# Variants of a minibinder against an SMI1/KNR4 family protein

The target, an SMI1/KNR4 family protein from Gammaproteobacteria: MSMKNSNSILPLPEHPNEYGQDENWPLIDGQRSFPKDYIDFITQYGTGRLADFITIFNPFSKDDNLNFFRQKEWIIEDFQSFVDSDPDYYPFILYPDTNGLLPIGVTDNGDYIFWVASSDNSDLWNIAVIAARAPEVEYRKENFSDFLEGVLSKTIKCVSFPDSFPSKKIEFSSF

The starting minibinder, 74 residues long: VTREEIRAALDRLDLSALNFFRYLGNQYIDELDAGLLPHEIEYAKHLLAVGLKRPVEDVTDEDVIFAAEEMAAR

Co-folded model of the target and the binder:
Amino acid sequence: MSMKNSNSILPLPEHPNEYGQDENWPLIDGQRSFPKDYIDFITQYGTGRLADFITIFNPFSKDDNLNFFRQKEWIIEDFQSFVDSDPDYYPFILYPDTNGLLPIGVTDNGDYIFWVASSDNSDLWNIAVIAARAPEVEYRKENFSDFLEGVLSKTIKCVSFPDSFPSKKIEFSSF
Amino acid sequence: VTREEIRAALDRLDLSALNFFRYLGNQYIDELDAGLLPHEIEYAKHLLAVGLKRPVEDVTDEDVIFAAEEMAAR
């Protein structure tokens, strides 16, 4: 199934890697399904770098630095340490608590991209971003696909990302 | 904290934390008179403390600078 080209900002890679062809999708922590738009993204693009800036974790990646489950465990443990050490400065709510942050990606500047787990229906989850330079949570009103389309088309502005993002050449580079 | 301990701490940090130290090292290198901003230093100390498995109070500005330079060099 080829990607729509008329309004697609991110061309499909020639050779997607780890795109889960014929794989059974796992549940998140054995409970909730992944959002459909995220499943569609991974199935089409696989593992790689989006627009020379964003890396989205992939449950099928064999690289621990890119695997969704390994990075989820690692990042939540680190953020729990932040909360435990200084809860006034790091007032994060972490998955699986209601409205908890569930890590889904990172940027080249050290920003973190999350879902806000607002309900049992993961299709309703919106994006949040924590900028590395200021550990302030930027809560978005967009789900995964709307967020990506919006920032790449410049129809929304993520304050946590640099003003120069995205560059004029928008590509997905497979790992 | 020793340089060897800092290198070990970096090996324990997640990809985004490593990207942040790399970003700091590159930004520091690109600005002749620039030091790290106070909030960047404070955040970096918390990240490094996680990797060191130490309280943040044990982490110095020099530890952060070394970690940033180490990551920028890789």

The target's site has a helical side bearing W74, I75, D78, F79 and F82, strands bearing V106, G110 and Y112, and surrounding loops that include Y89, Y90 and A131 through E136. The binder meets it mainly with its second and third helices. Every structure and binding outcome here comes from prediction, and none from measurement. Each mutant is made from, and compared with, the best design so far, called the incumbent.

1. How is binding affected by H39R with H46Q? Positively, in the prediction, and this mutant becomes the incumbent. Both changes lie in helix 3. H39 rests on target R133 and hydrogen-bonds to its backbone, whereas R39 only brushes target Y89 and the loop from R133 to E136. Q46 sits more loosely than histidine against target F82 and Y90. Binder Y43 gains contact with R133, but the mostly lighter contacts do not explain the improvement, and neither change can be credited alone.

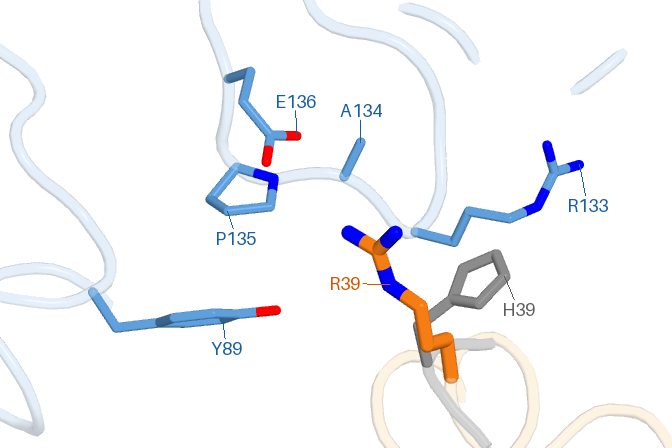
H39R beside target Y89 and R133 through E136, with the old side chain gray, the new one orange and target residues blue. The close-ups each come from a single predicted structure, whose polar contacts are dashed; the text follows the consensus of the predictions, so the two can differ.

2. How does the mutant with D14I and L15S stack up against the incumbent? Far behind it on predicted binding. In the incumbent, loop residue D14 lies against target I75 and hydrogen-bonds to Y112, while L15 in helix 2 covers target N65 and V106. The mutant cannot be placed reliably. Losing either the hydrogen bond or the nonpolar cover could be responsible.

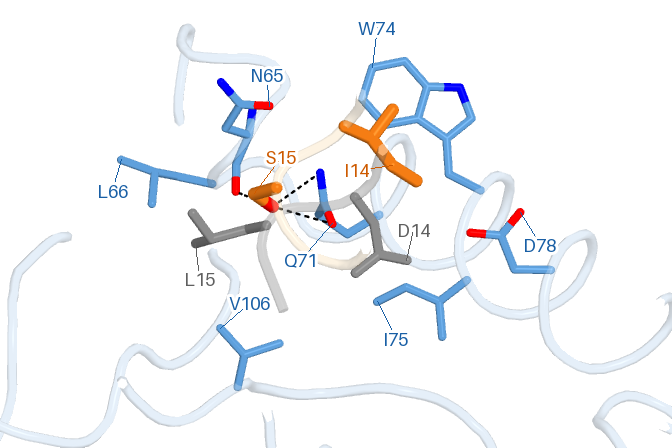
D14I and L15S with target N65, W74, I75, D78 and V106.

3. Are E40W and Y43D together good or bad news for binding? Bad news: predicted binding suffers greatly. In helix 3, E40 forms a salt bridge with target R133, and Y43 lies against target F82, A132 and R133. The changes remove a charge pair and an aromatic surface at once, which may be why no dependable binding pose remains.

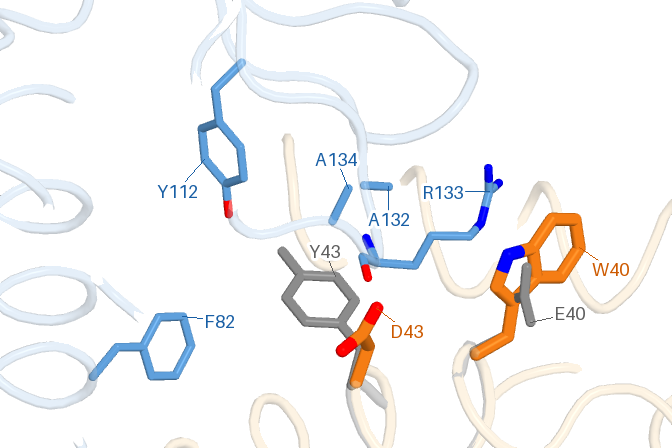
E40W and Y43D laid onto the earlier design's pose, near target F82, Y112, A132 and R133.

4. After E40R, how well does this binder bind? Less well than before, by prediction. Arginine still touches target R133, but the salt bridge gives way to two neighboring positive charges, and the binder shifts on the target. Repulsion is the likely cause, so this single change argues for an acid at position 40.

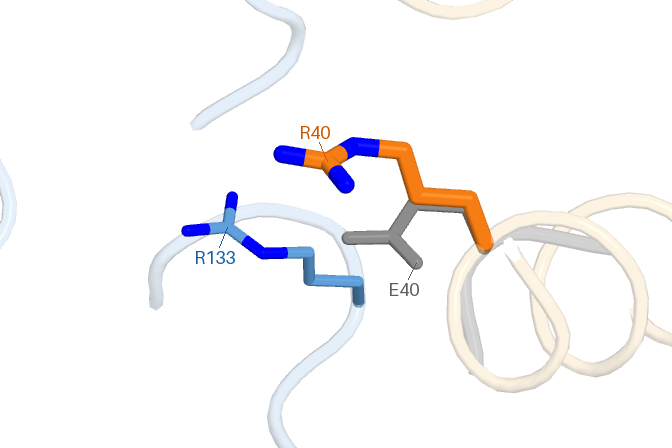
E40R next to target R133.

5. Does F20G leave binding increased, decreased or unchanged? Decreased, in the model. F20 reaches from helix 2 to target A132, whereas glycine only grazes target N109 and G110. Other contacts rearrange: binder Y43 trades target R133 for Y90, while binder D14 and Q46 gain target W74 and F82, respectively. Those gains apparently fail to offset the missing ring in this design.

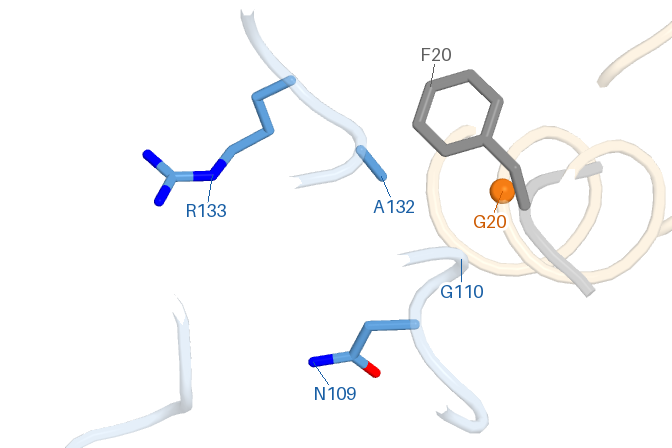
F20G with target N109, G110, A132 and R133.

6. How is binding affected by F20D, Y23L and Y43W together? Very negatively, the prediction says. In the incumbent, F20 meets target A132, Y23 in helix 2 meets target N109, and Y43 lies among target F82, A132 and R133. With all three rings altered, the model finds no convincing complex. Added charge, a lost ring or extra bulk could each be at fault.

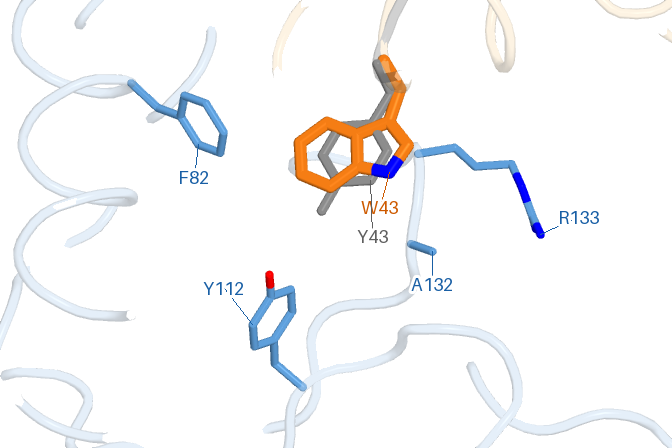
Y43W laid onto the earlier design's pose, near target F82, Y112, A132 and R133.

7. How does the L15E mutant compare with the incumbent? It falls far behind on computed binding. Leucine rests against target N65 and V106, and with glutamate the binder has no well-defined placement. Burying a carboxylate against valine would cost it water without supplying a partner charge. Position 15 therefore seems to need a nonpolar side chain, which also fits the result with serine in mutant 2.

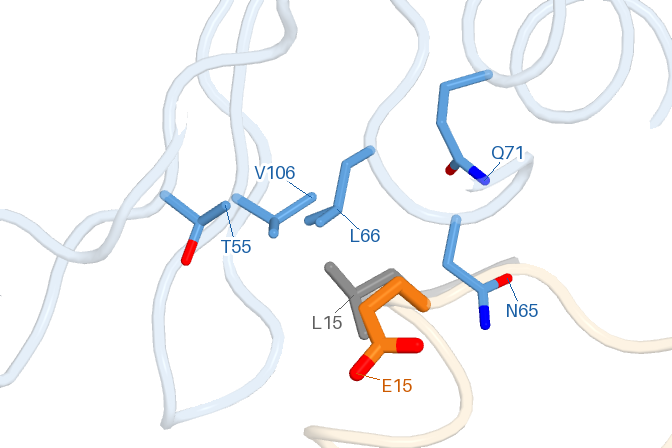
L15E laid onto the earlier design's pose, near target N65, L66, Q71 and V106.

8. Is A17Y good or bad news for binding? Bad news, with a large predicted loss. A17 in helix 2 makes only glancing contact with target Y112, and the tyrosine mutant yields no trustworthy pose. A light contact need not mean spare room: the ring probably crowds the target where this helix approaches it.

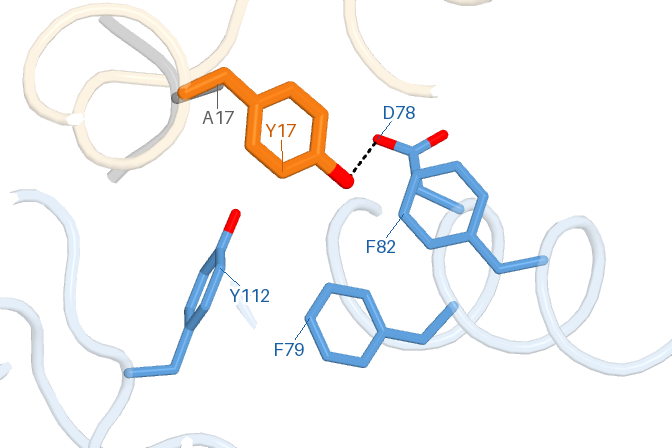
A17Y with target D78, F79, F82 and Y112.

9. After S16T, Y23T and E40W, how well does the binder bind? Far less well, according to the model. S16 in helix 2 nestles against target V106, G110 and Y112 and hydrogen-bonds to the backbone of G110 and D111. Threonine adds a methyl group there, while the other changes remove the ring on target N109 and the salt bridge to R133. The resulting pose is too uncertain to apportion the loss.

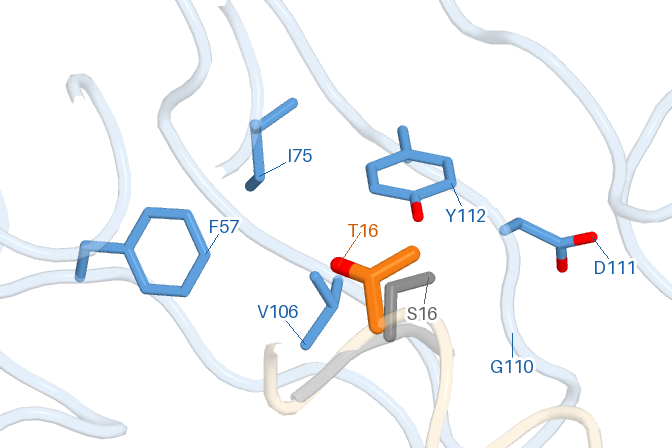
S16T laid onto the earlier design's pose, near target V106, G110, D111 and Y112.

10. Do S16V and Y43W leave binding increased, decreased or unchanged? Sharply decreased, by prediction. Valine cannot make serine's hydrogen bonds to target G110 and D111, and it is branched. Tryptophan enlarges the ring lying against target F82, A132 and R133. No reliable complex emerges, and crowding at either position is plausible.

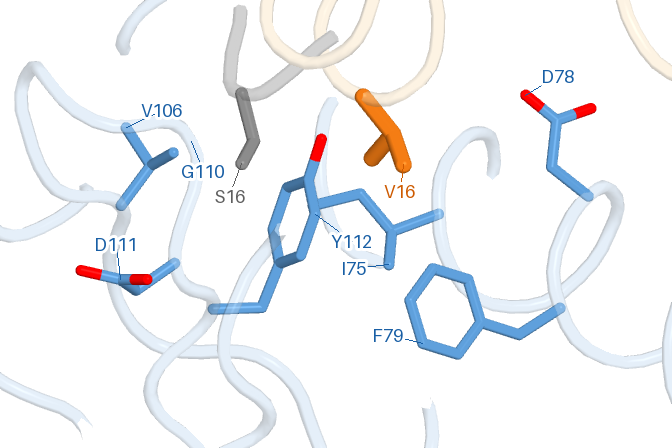
S16V with target I75, V106, G110, D111 and Y112.

11. How is binding affected by R39T? Negatively, in the computed comparison. R39 skims target Y89 and the loop from R133 to E136, but the shorter threonine keeps no consistent contact. Binder L47 settles against target F82, apparently without making up the difference. Arginine's reach, or its positive charge near E136, seems useful even when its contacts are light.

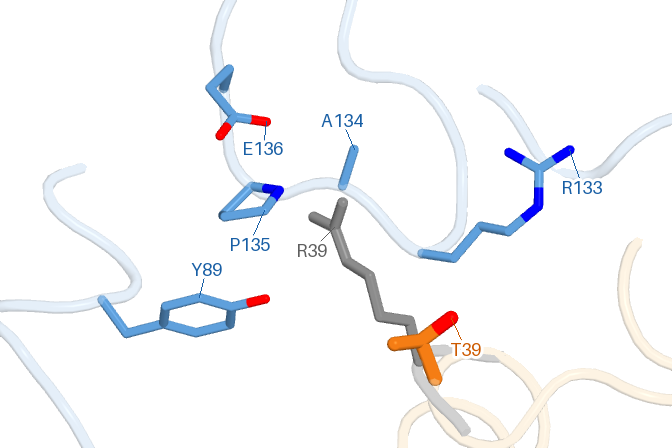
R39T with target Y89 and R133 through E136.

12. How does the Y23T mutant stack up against the incumbent? Far behind it, as modelled. Y23 lies against target N109, and with threonine the binder finds no settled position. A short, branched side chain probably cannot span the gap, and it also suits a helix less well. This change alone could account for the result of mutant 9.

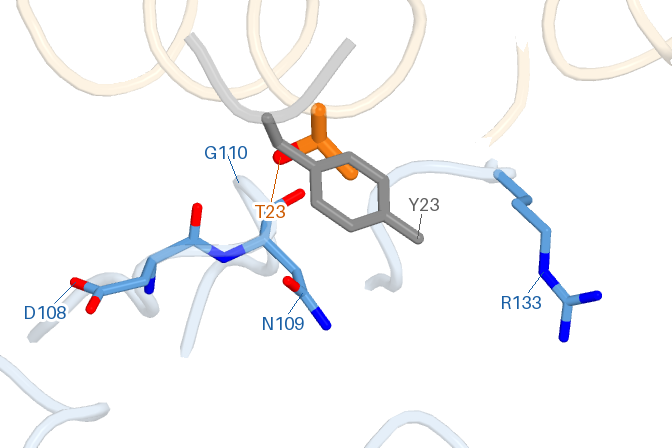
Y23T with target D108, N109, G110 and R133.

13. Is S16A good or bad news for binding? Good news: predicted binding rises greatly, and this mutant becomes the incumbent. Alanine keeps serine's contacts with target V106, G110 and Y112 while giving up the hydrogen bonds to the backbone of G110 and D111. Those bonds may not repay the cost of burying a hydroxyl, and alanine also favors a helix. A tight, largely nonpolar space would fit the threonine and valine results too, although both came with other changes.

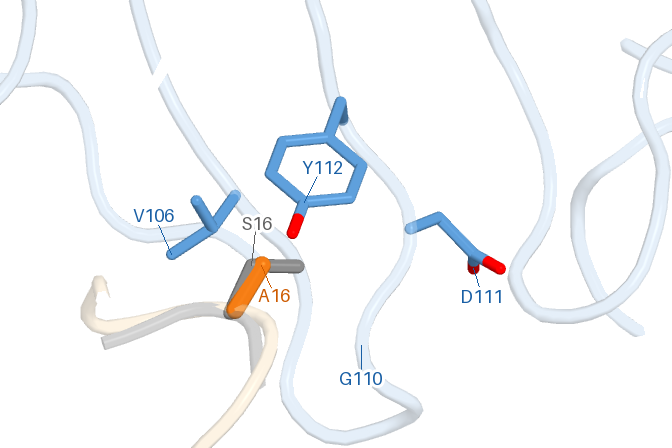
S16A with target V106, G110, D111 and Y112.

14. After L47H, how well does the binder bind? Better than before, by prediction, so the change is carried forward. L47 in helix 3 only grazes target F82, whereas histidine lies against both F82 and Y112. Its flat, polar ring may suit this aromatic patch better. Elsewhere, binder Y23 and Y28 gain contact with target R133, Y28 with a hydrogen bond, while binder L15 loses target N65 and Q71, and Y43 loses A132. Part of the benefit may thus be indirect.

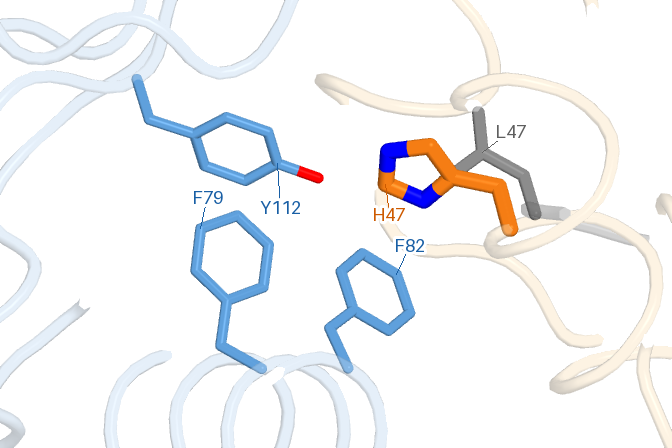
L47H with target F79, F82 and Y112.

15. Do L18R, F20G and Q46H leave binding increased, decreased or unchanged? Increased, in the model, and all three pass into the incumbent. In helix 2, R18 brushes target N65 where leucine has no lasting contact, and G20 gives up phenylalanine's contacts with target A132 and R133. The restored H46 stays against target F82 and Y90 and adds hydrogen bonds to S85 and Y90. The backbone of binder A17 also gains a hydrogen bond to target Y112. H46 is an appealing explanation, but it is not isolated here. F20G, unfavorable alone in mutant 5, may be offset by its companions or better tolerated in this background.

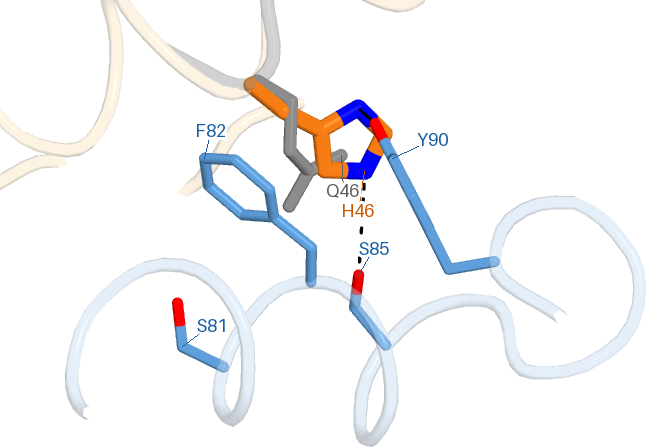
Q46H with target S81, F82, S85 and Y90.

16. How is binding affected by Y43R? Very negatively, as computed. In the incumbent, Y43 lies against target Y90, R133, A134 and P135. Arginine keeps Y90 and hydrogen-bonds to the backbone of target A131 and A134, but loses the other packing. Binder Y23 and R39 also lose contacts with that loop. The new hydrogen bonds appear to be a poor exchange for the ring's broad fit.

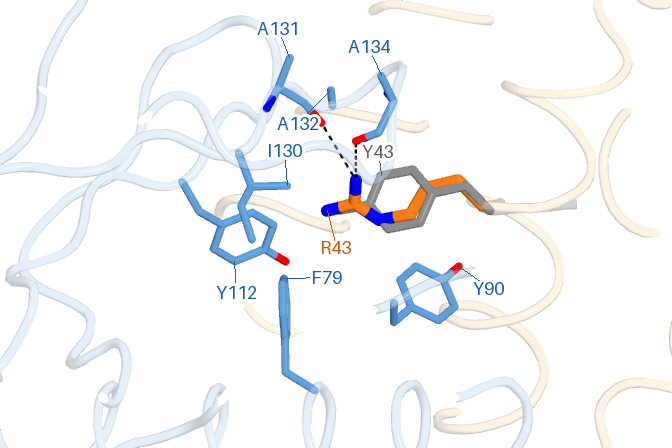
Y43R with target F79, Y90, Y112, A131 and A134.

17. How does the mutant with R12W and R39E compare with the incumbent? It is far behind on predicted binding. Position 12 in helix 1 only skims target W74 with either side chain. E39 keeps the backbone hydrogen bond to target Y89 and rests against that residue, but loses arginine's contact with A134 and salt bridge with E136. The charge reversal is the likelier cause, though R12W cannot be excluded.

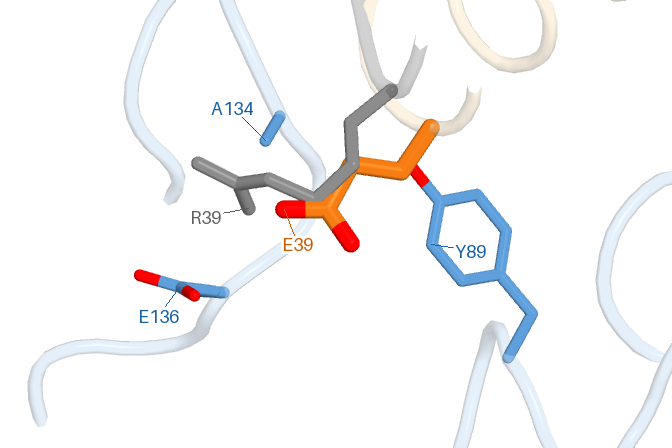
R39E with target Y89, A134 and E136.

18. Are R18L, R39H and H46L together good or bad news for binding? Bad news: modelled binding drops steeply, and the incumbent stands. L18 loses a faint contact with target N65, and H39 loses the salt bridge to target E136 and the backbone hydrogen bond to Y89. L46 still meets target F82 and Y90 but cannot hydrogen-bond to S85 or Y90. Binder Y43 also trades target R133 and A134 for F82. The lost polar interactions plausibly matter, but their shares are unknown.

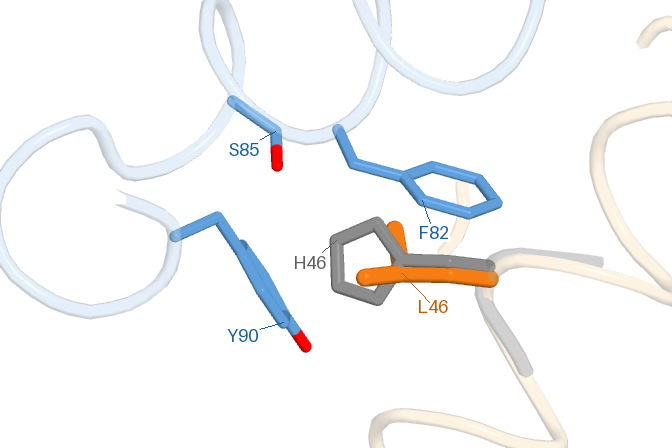
H46L with target F82, S85 and Y90.

The best design overall is mutant 15, which is predicted to bind far better than the start and has a confidently modelled interface. It carries S16A, L18R, F20G, H39R and L47H, with position 46 back at its original histidine.

Its sequence: VTREEIRAALDRLDLAARNGFRYLGNQYIDELDAGLLPREIEYAKHHLAVGLKRPVEDVTDEDVIFAAEEMAAR

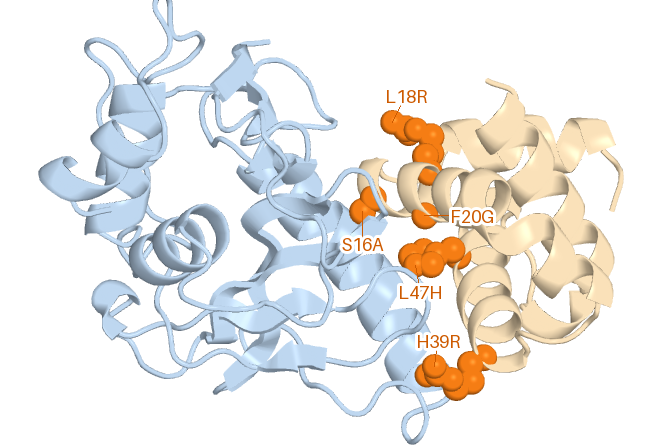
The whole final complex, with the target pale blue, the binder pale orange and the side chains that differ from the start as orange spheres.

Against the target's strands and the turn between them, the predictions favor a closely fitting helix 2: nonpolar L15 on target V106, small alanines at 16 and 17 beside target Y112, and an aromatic Y23 reaching target N109. Binder D14, N19 and Y28 add hydrogen bonds to target Y112, T107 and R133, respectively, although none of these three is tested alone.

Along helix 3, the predictions favor complementary charges and rings. An acid at 40 pairs with target R133, and arginine at 39 pairs with target E136. Tyrosine at 43 spans target Y90 and the R133 loop, while histidines at 46 and 47 meet the aromatic patch around target F82, with H46 also supplying hydrogen bonds.

The predictions disfavor an acid at 15, bulk at 17, a short branched residue at 23 or 39, and arginine at 40 or 43. Branching at 16 and an acid at 39 also look unfavorable, on the weaker evidence of combined changes. R18 and G20 belong to the best design, but neither is shown to help by itself.